# Fitting a helical minibinder to a charged NUDIX surface

How can a small protein grip a surface crowded with charge? On this NUDIX domain-containing protein from Paenibacillus, glutamates and arginines surround a few aromatic side chains. Water already solvates those charges well, so a binder has to repay the cost of covering them.

The target sequence: MQVQAKIYDLKDVSAEQLHYVVVMPRMNGKWLVCRHAERRTWEFAGGHIEPGETPEEAARRELYEETGTRSCELHAVAVYSVSREGEDESFGMLFYADIREIGRLPAFEMAETRLVAELPELLTYPTIYPVLYGCIADWLRSGAMPHYSERLL

The starting binder, facing it with helices 2 and 3: QDEEDIEEAFEELEEMLEELAEAGESGDESEFFDKMDEFNDQLAELKEAIKRQGLEGNSSIREAFAELKRLFRRFMARLRRQNRERARRNSNQ

This is the structural model for those sequences.
């Protein structure tokens, strides 16, 4: 409720300021969402960037860990921030992924994945995801697609 | 008894991570994902066994899963470094 999300251009925030990634992956025209085993809410793959990782590497790792995706075309779309009232912004990188190959869901924290045409009603981050989704939707409509190479994991 | 079986299962999963590391270093994609599927099967079986024994909330077991995930993440970071090196070599040809 009190968490706000904002969108920035990729060039407006340095890589050293980024702590998180979120990946909005698509396969067969639908969005791939995941559900934590202990929750009823849906989320997109994402998490902290680990020491020594680039944002792209973190995005591919989180995407595999949380959905089983083995390969994808990954696109950096924007930087986003999250903040609570009276607190400093924290920054993450927002990716779009076109899934090429998906395997079995690893048996870590996520219990299942689902392909959905639209954002689910029960979202783990209901004030963040709509902002990020709107950004991705605008980016897709514009046809501007900076492209990163397809890679194994 | 039940805890002993669970400890053995965690040890087996850690050994499978070593096999994953070897498969990843070889560069054989098919072997790597086969080993990954084996690892995931054993992990799922362990989680089911823990659920059947009513041990899902046990703090020692939760810590063991956290450690296993940390080991997996260290392996994946190593593999990604190797993949970057391969991609650089290919682009220089």
């Amino acid at each position: 409720m009190q968490v706000q999300a904002k969108i920035y251009d990729l060039k407006d925030v340095s890589a050293e300021q980024l702590h998180y990634v979120v990946v909005m992956p698509r396969m067969n025209g639908k969005w791939l969402v995941c559900r934590h085993a202990e929750r009823r809410t849906w989320e997109f793959a994402g998490g902290h960037i680990e020491p020594g990782e680039t944002p792209e590497e973190a995005a591919r790792r989180e995407l595999y860990e949380e959905t089983g995706t083995r390969s994808c075309e990954l696109h950096a779309v924007a930087v986003y921030s999250v903040s609570r009232e009276g607190e400093d912004e924290s920054f993450g990188m927002l990716f779009y992924a076109d899934i090429r190959e998906i395997g079995r869901l690893p048996a870590f924290e996520m219990a299942e994945t689902r392909l959905v045409a639209e954002l689910p009603e029960l979202l783990t981050y209901p004030t963040i995801y709509p902002v990020l989704y709107g950004c991705i939707a605008d980016w897709l409509r514009s046809g501007a697609m900076p492209h990163y190479s397809e890679r194994l994991l | 008894q039940d805890e002993e079986d669970i400890e053995e299962a965690f040890e087996e999963l850690e050994e499978m991570l070593e096999e994953l590391a070897e498969a990843g270093e070889s560069g054989d994609e098919s072997e790597f994902f086969d080993k990954m599927d084996e690892f995931n099967d054993q992990l799922a079986e362990l989680k089911e066994a823990i659920k059947r024994q009513g041990l899902e909330g046990n703090s020692s077991i939760r810590e063991a899963f956290a450690e296993l995930k940390r080991l997996f993440r260290r392996f994946m970071a190593r593999l990604r470094r190797q993949n970057r090196e391969r991609a650089r070599r290919n682009s220089n040809q």

Every structure and binding change here came from a model's prediction, not from measurement.

## M36I+D37P+N40G

We began on helix 2. Binder M36 lay against target Y64, D37 paired with target R70, and N40 hydrogen-bonded to Y64 while touching target P106. M36I+D37P+N40G was predicted to weaken binding greatly, and no reliable pose emerged. Proline and glycine may have destabilized the helix, besides removing polar contacts.

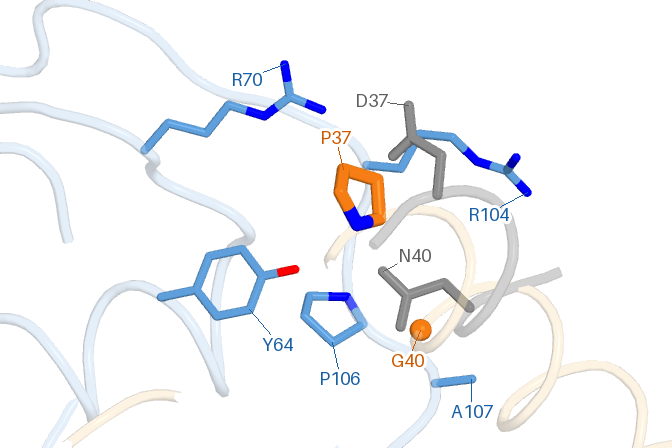
N40G and D37P overlaid on the earlier pose near target Y64, R70 and P106, with old side chains gray, new ones orange and target residues blue. Dashes in these pictures mark polar contacts in a single prediction; the discussion ignores those that don't recur across predictions.

## D37L+R84E

Binder D37 and R84 formed salt bridges with target R70 and E57, respectively. With D37L+R84E introduced, binding was expected to fall sharply. The model could not place this variant confidently. Leucine cannot pair with arginine, and glutamate would repel E57, so either edit could have been responsible.

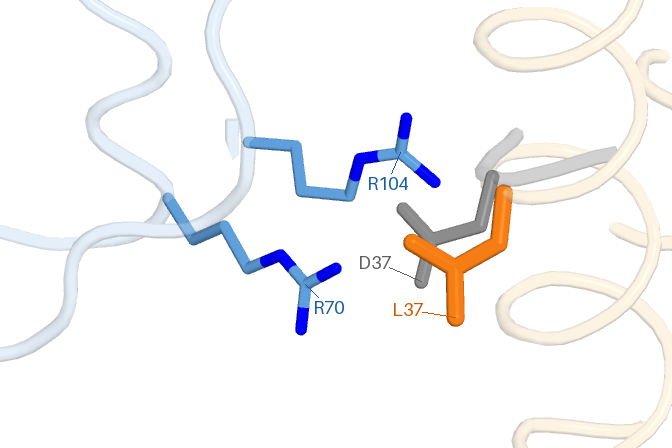
D37L overlaid on the earlier pose, beside target R70 and R104.

## K69F+F72K

On helix 3, binder K69 paired with target E65 and E109, while F72 nestled against target Y64, E65 and F108. Per the model, K69F+F72K probably lowered affinity severely. Again there was no trustworthy pose. The swap preserved composition but plausibly put a charge among aromatic rings and a ring among charges.

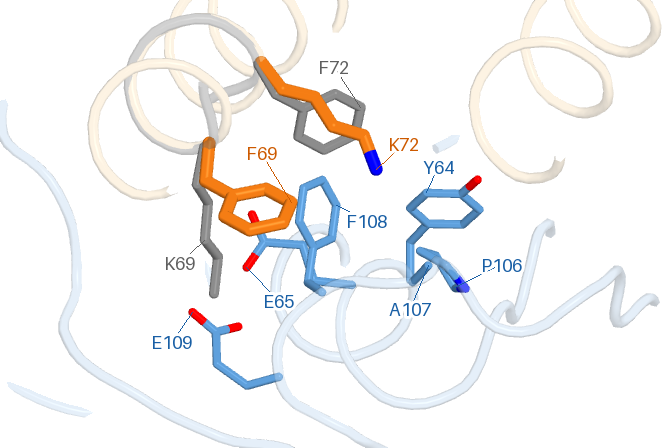
F72K and K69F overlaid on the earlier pose, near target Y64, E65, F108 and E109.

## N40S+R80L

Binder N40 hydrogen-bonded to target Y64, and R80 lay along target E57 and R61, close to the latter's positive charge. N40S+R80L improved predicted binding greatly, and this variant became the current lead.

Serine hydrogen-bonded to the backbone of target A107, and leucine met target E57 and L152. A new backbone bond and relief of repulsion could both have helped, though their shares were not separated.

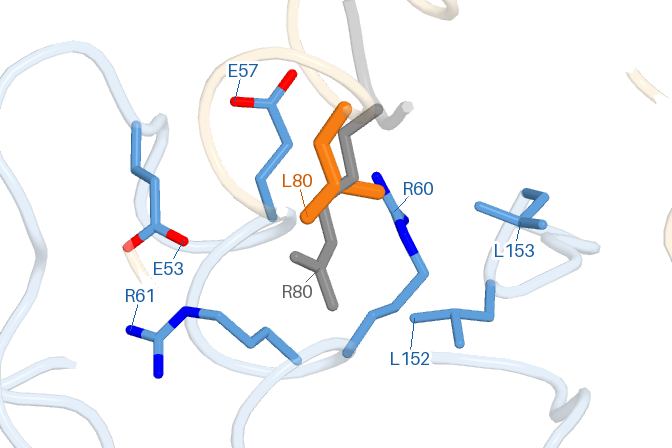
R80L with target E57, R60, R61 and L152.

## F33W+M36N+K69V

Binder F33 touched target Y64, R70 and L152; M36 touched target Y64, P106 and F108; and K69 bridged target E65 and E109. Once F33W+M36N+K69V went in, modelled binding became far weaker.

Tryptophan kept its predecessor's partners, asparagine traded packing for a hydrogen bond to Y64, and valine made no lasting contact. Lost nonpolar coverage at 36 was one possible cause, and the missing salt bridges another.

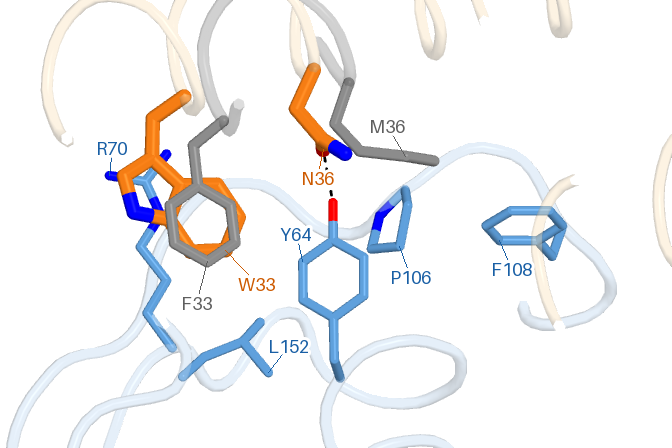
F33W and M36N near target Y64, R70, P106 and F108.

## F72L+M76G+R84Q

In the current lead, binder F72 contacted target E65 and F108, M76 contacted target R61 and L152, and R84 paired with target E57. The model suggested that F72L+M76G+R84Q cut affinity drastically.

The pose shifted. Leucine retained only F108, glycine lost touch with the target, and glutamine hydrogen-bonded to target R60 instead. Stripping bulk and a charge from helix 3 together probably left it poorly seated.

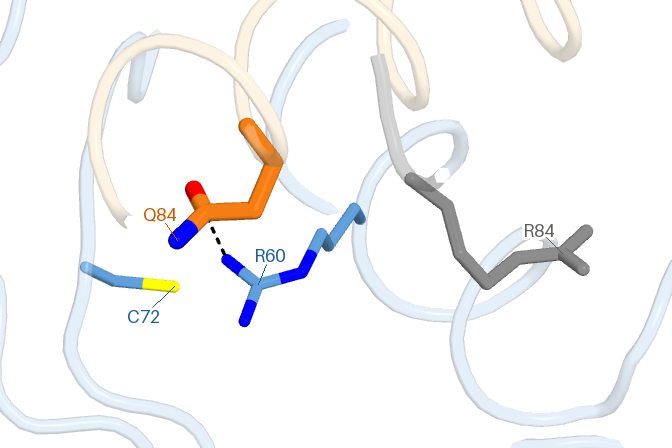
R84Q near target R60 and C72, with the old binder overlaid on the new pose.

## F33W+M76F+A77V

Binder F33 rested on target Y64, R70 and L152, M76 on target R61 and L152, and A77 on target E53. F33W+M76F+A77V was predicted to improve binding, and all three edits joined the current lead.

W33 covered Y64 and R70, F76 covered R61 and Y64, and V77 stayed on E53. Binder F72 also regained Y64. Aromatic rings can lie against both tyrosine and arginine, which may explain the gain, although no edit was isolated. F33W now looked an unlikely cause of the earlier loss.

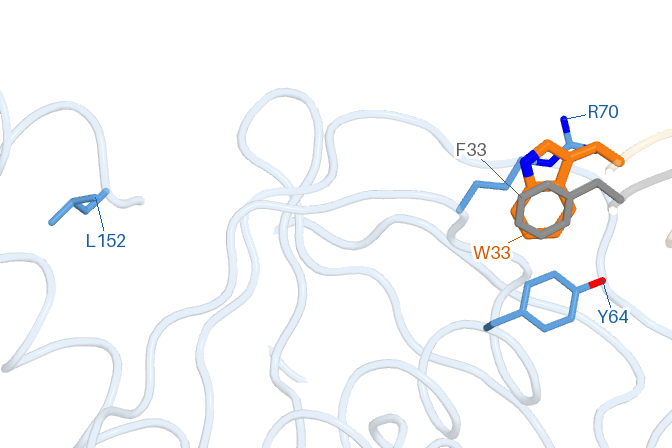
F33W with target Y64, R70 and L152.

## K69V+F72L

Binder K69 touched target F108 and paired with target E109, while F72 spanned target Y64, E65 and F108. With K69V+F72L in place, binding was expected to weaken.

Valine lost contact, and leucine reached only F108. The smaller side chain at 72 may have left the aromatic patch underfilled, but this variant could not separate that from losing the lysine.

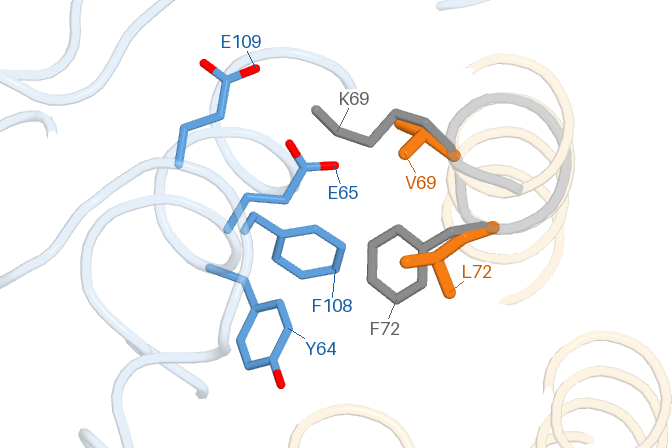
F72L and K69V with target Y64, E65, F108 and E109.

## S30K+S60P

Neither binder S30 nor S60 had a stable target contact. Per the model, S30K+S60P probably left affinity about the same, so the current lead stood. The replacements also stayed clear of the target. Even proline was apparently tolerated here, away from the interface.

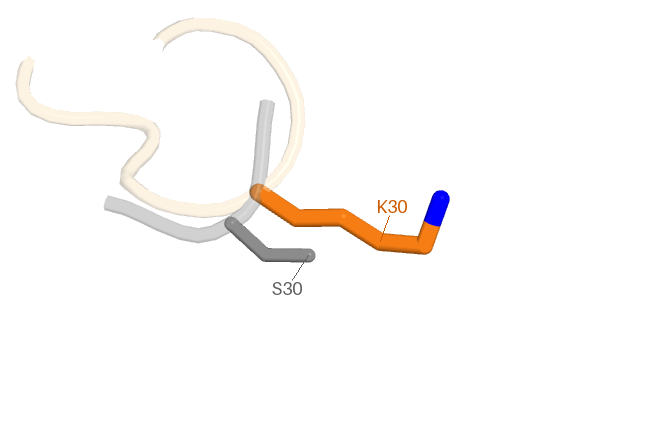
S30K, with no target residue close enough to draw.

## G24S+S30K+M36H

Binder G24 and S30 sat off the interface, while M36 leaned on target Y64. G24S+S30K+M36H weakened computed binding greatly.

Histidine still touched Y64 and added a hydrogen bond, but binder D37 lost its bridge to target R70. With S30K previously tolerated, suspicion fell on M36H, though replacing G24 could have affected the fold. As with asparagine, a hydrogen bond seemed a poor substitute for methionine's flexible, nonpolar fit.

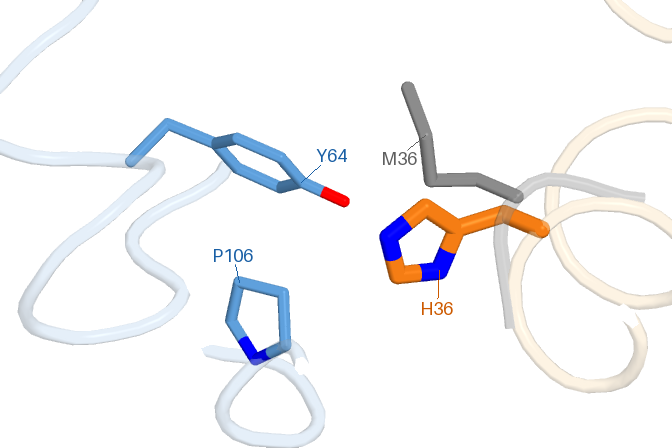
M36H beside target Y64 and P106.

## D41W+K47I+R73M

Binder D41 paired with target R104, K47 hydrogen-bonded to the backbone of target A107 and F108, and R73 bridged target E50, E62 and E65. When D41W+K47I+R73M was introduced, predicted binding dropped steeply.

All three replacements still touched the target: tryptophan at R104, isoleucine at A107, and methionine at R61, E65 and F108. Yet the polar bonds were gone. Covering charged and backbone groups without satisfying them was probably costly.

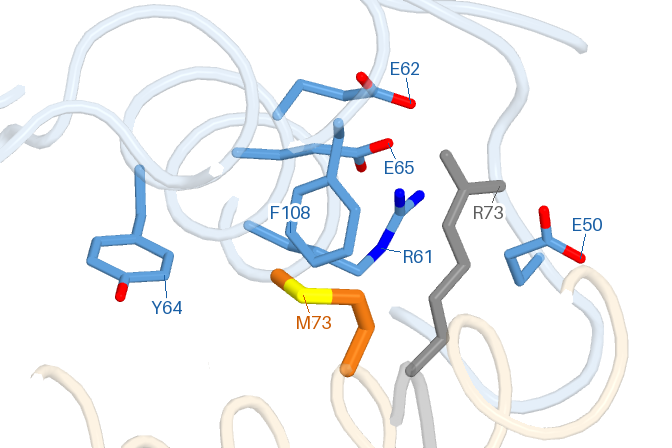
R73M among target E50, R61, E62, E65 and F108.

## S26A+A64K

Binder S26 and A64 made no persistent target contacts. In the model, S26A+A64K probably did little to affinity. Neither new side chain engaged the target, and the current lead was kept.

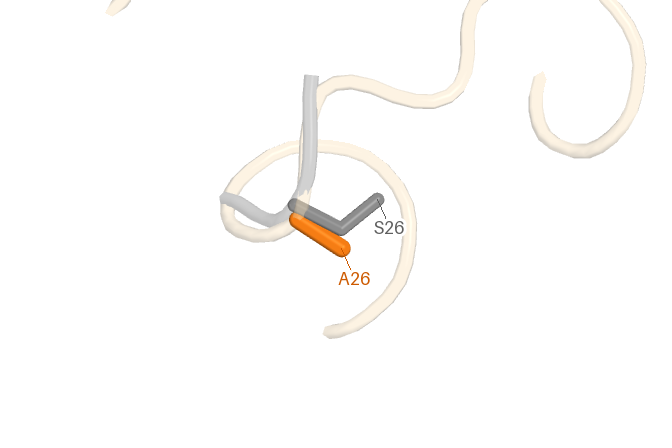
S26A, with no target residue within drawing range.

## D2L+E11R+R89A

Binder D2 and E11 on helix 1, and R89 on helix 3, had no regular target partners. D2L+E11R+R89A had essentially no predicted effect on binding. The replacements found no partners either, suggesting that charge mattered mainly at the interface.

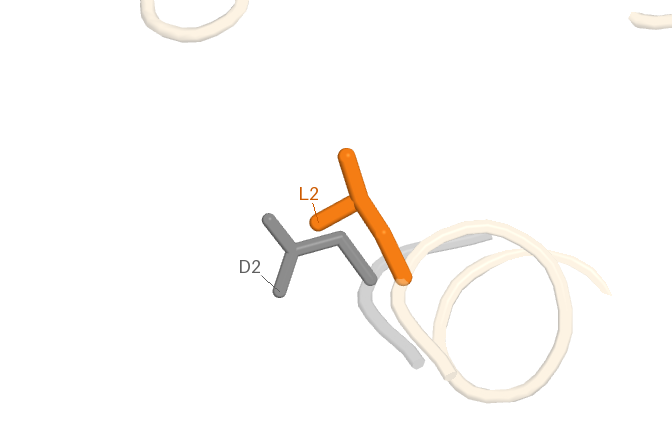
D2L, with no target residue near enough to show.

## S40N+K69A+L80V

Binder S40 touched target P106 and bonded to the backbone of target A107. K69 met target F108 and E109, and L80 rested on target E57 and R60. With S40N+K69A+L80V, binding was expected to weaken.

Asparagine kept serine's contacts and added a bond to target Y64, alanine disengaged, and valine only grazed the surface. Binder R73 lost its bridges to target E62 and E65, so the damage may have been partly indirect.

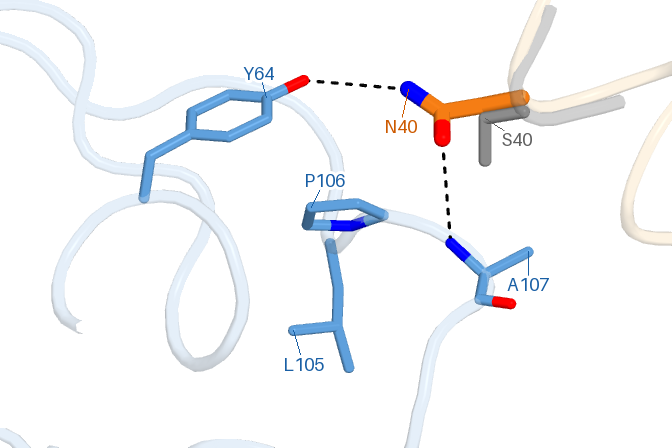
S40N with target Y64, P106 and A107.

## D41Y+L43R+F76M

Binder D41 paired with target R104, L43 touched target F108, and F76 lay on target R61 and Y64. According to the model, D41Y+L43R+F76M probably lowered affinity.

Arginine and methionine kept their predecessors' partners, but tyrosine found none, and binder K47 lost its backbone bonds to the target. These polar losses echoed those of D41W+K47I+R73M, although the ring at 76 may also have been missed.

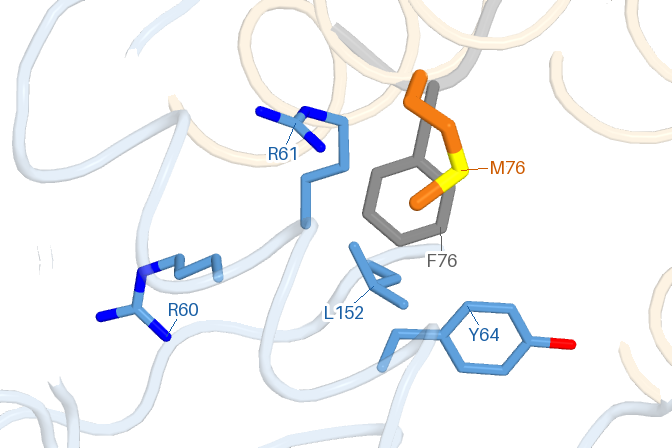
F76M near target R60, R61, Y64 and L152.

## E15R+K69V+L80V

Binder E15 was off the interface, K69 contacted target F108 and E109, and L80 contacted target E57 and R60. E15R+K69V+L80V was predicted to leave binding about the same, so the current lead remained.

R15 and V69 made no lasting contact, and V80 merely brushed the target. Unless E15R compensated, the lysine and leucine were dispensable. That pointed back to F72L, and more tentatively S40N, in the earlier variants that shortened K69.

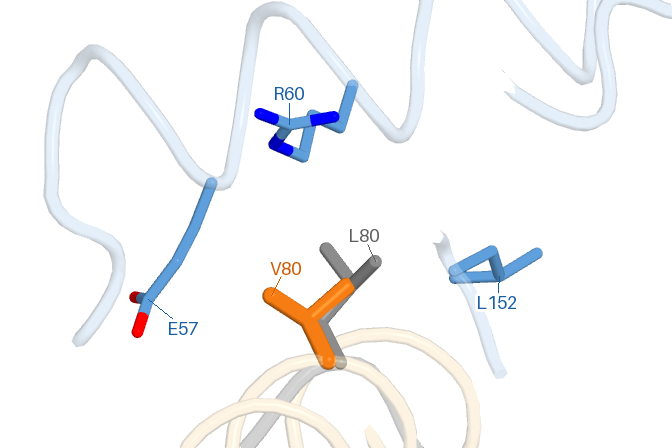
L80V with target E57, R60 and L152.

## What this target wants

The best design carried N40S+R80L and F33W+M76F+A77V. It had a confidently modelled interface and far better predicted binding than the start.

Its sequence: QDEEDIEEAFEELEEMLEELAEAGESGDESEFWDKMDEFSDQLAELKEAIKRQGLEGNSSIREAFAELKRLFRRFFVRLLRQNRERARRNSNQ

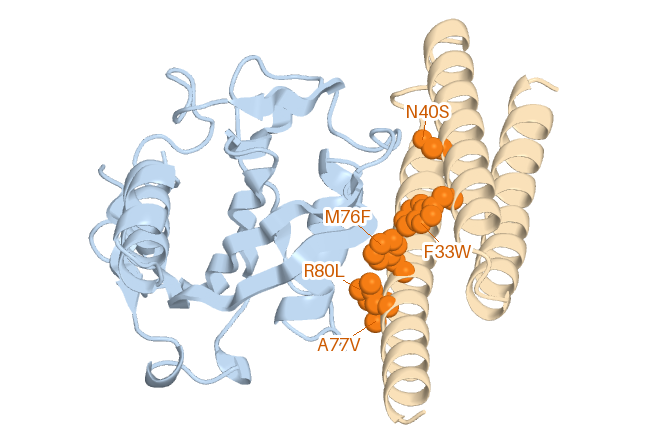
The whole final complex, with the target pale blue, the binder pale orange and side chains changed from the start as orange spheres.

The predictions favored a nonpolar core around target Y64 and F108: aromatic rings at binder positions 33, 72 and 76, with methionine at 36. Beside it they favored a small hydrogen-bonding serine at 40, valine at 77, and an aliphatic residue in place of arginine at 80, near target R60 and R61.

Around that core, they favored keeping matched polar partners: binder D37 and D41 for target R70 and R104, K47 for the target backbone at A107 and F108, R73 for the glutamate cluster, and R84 for target E57. Binder K69 appeared optional, and most edits away from the interface changed little.

The predictions argued against polar residues at 36, shrinking F72, placing proline or glycine within the binding face, and trading those polar partners for hydrophobic bulk. Because edits always came in groups, each single-position preference remained an inference.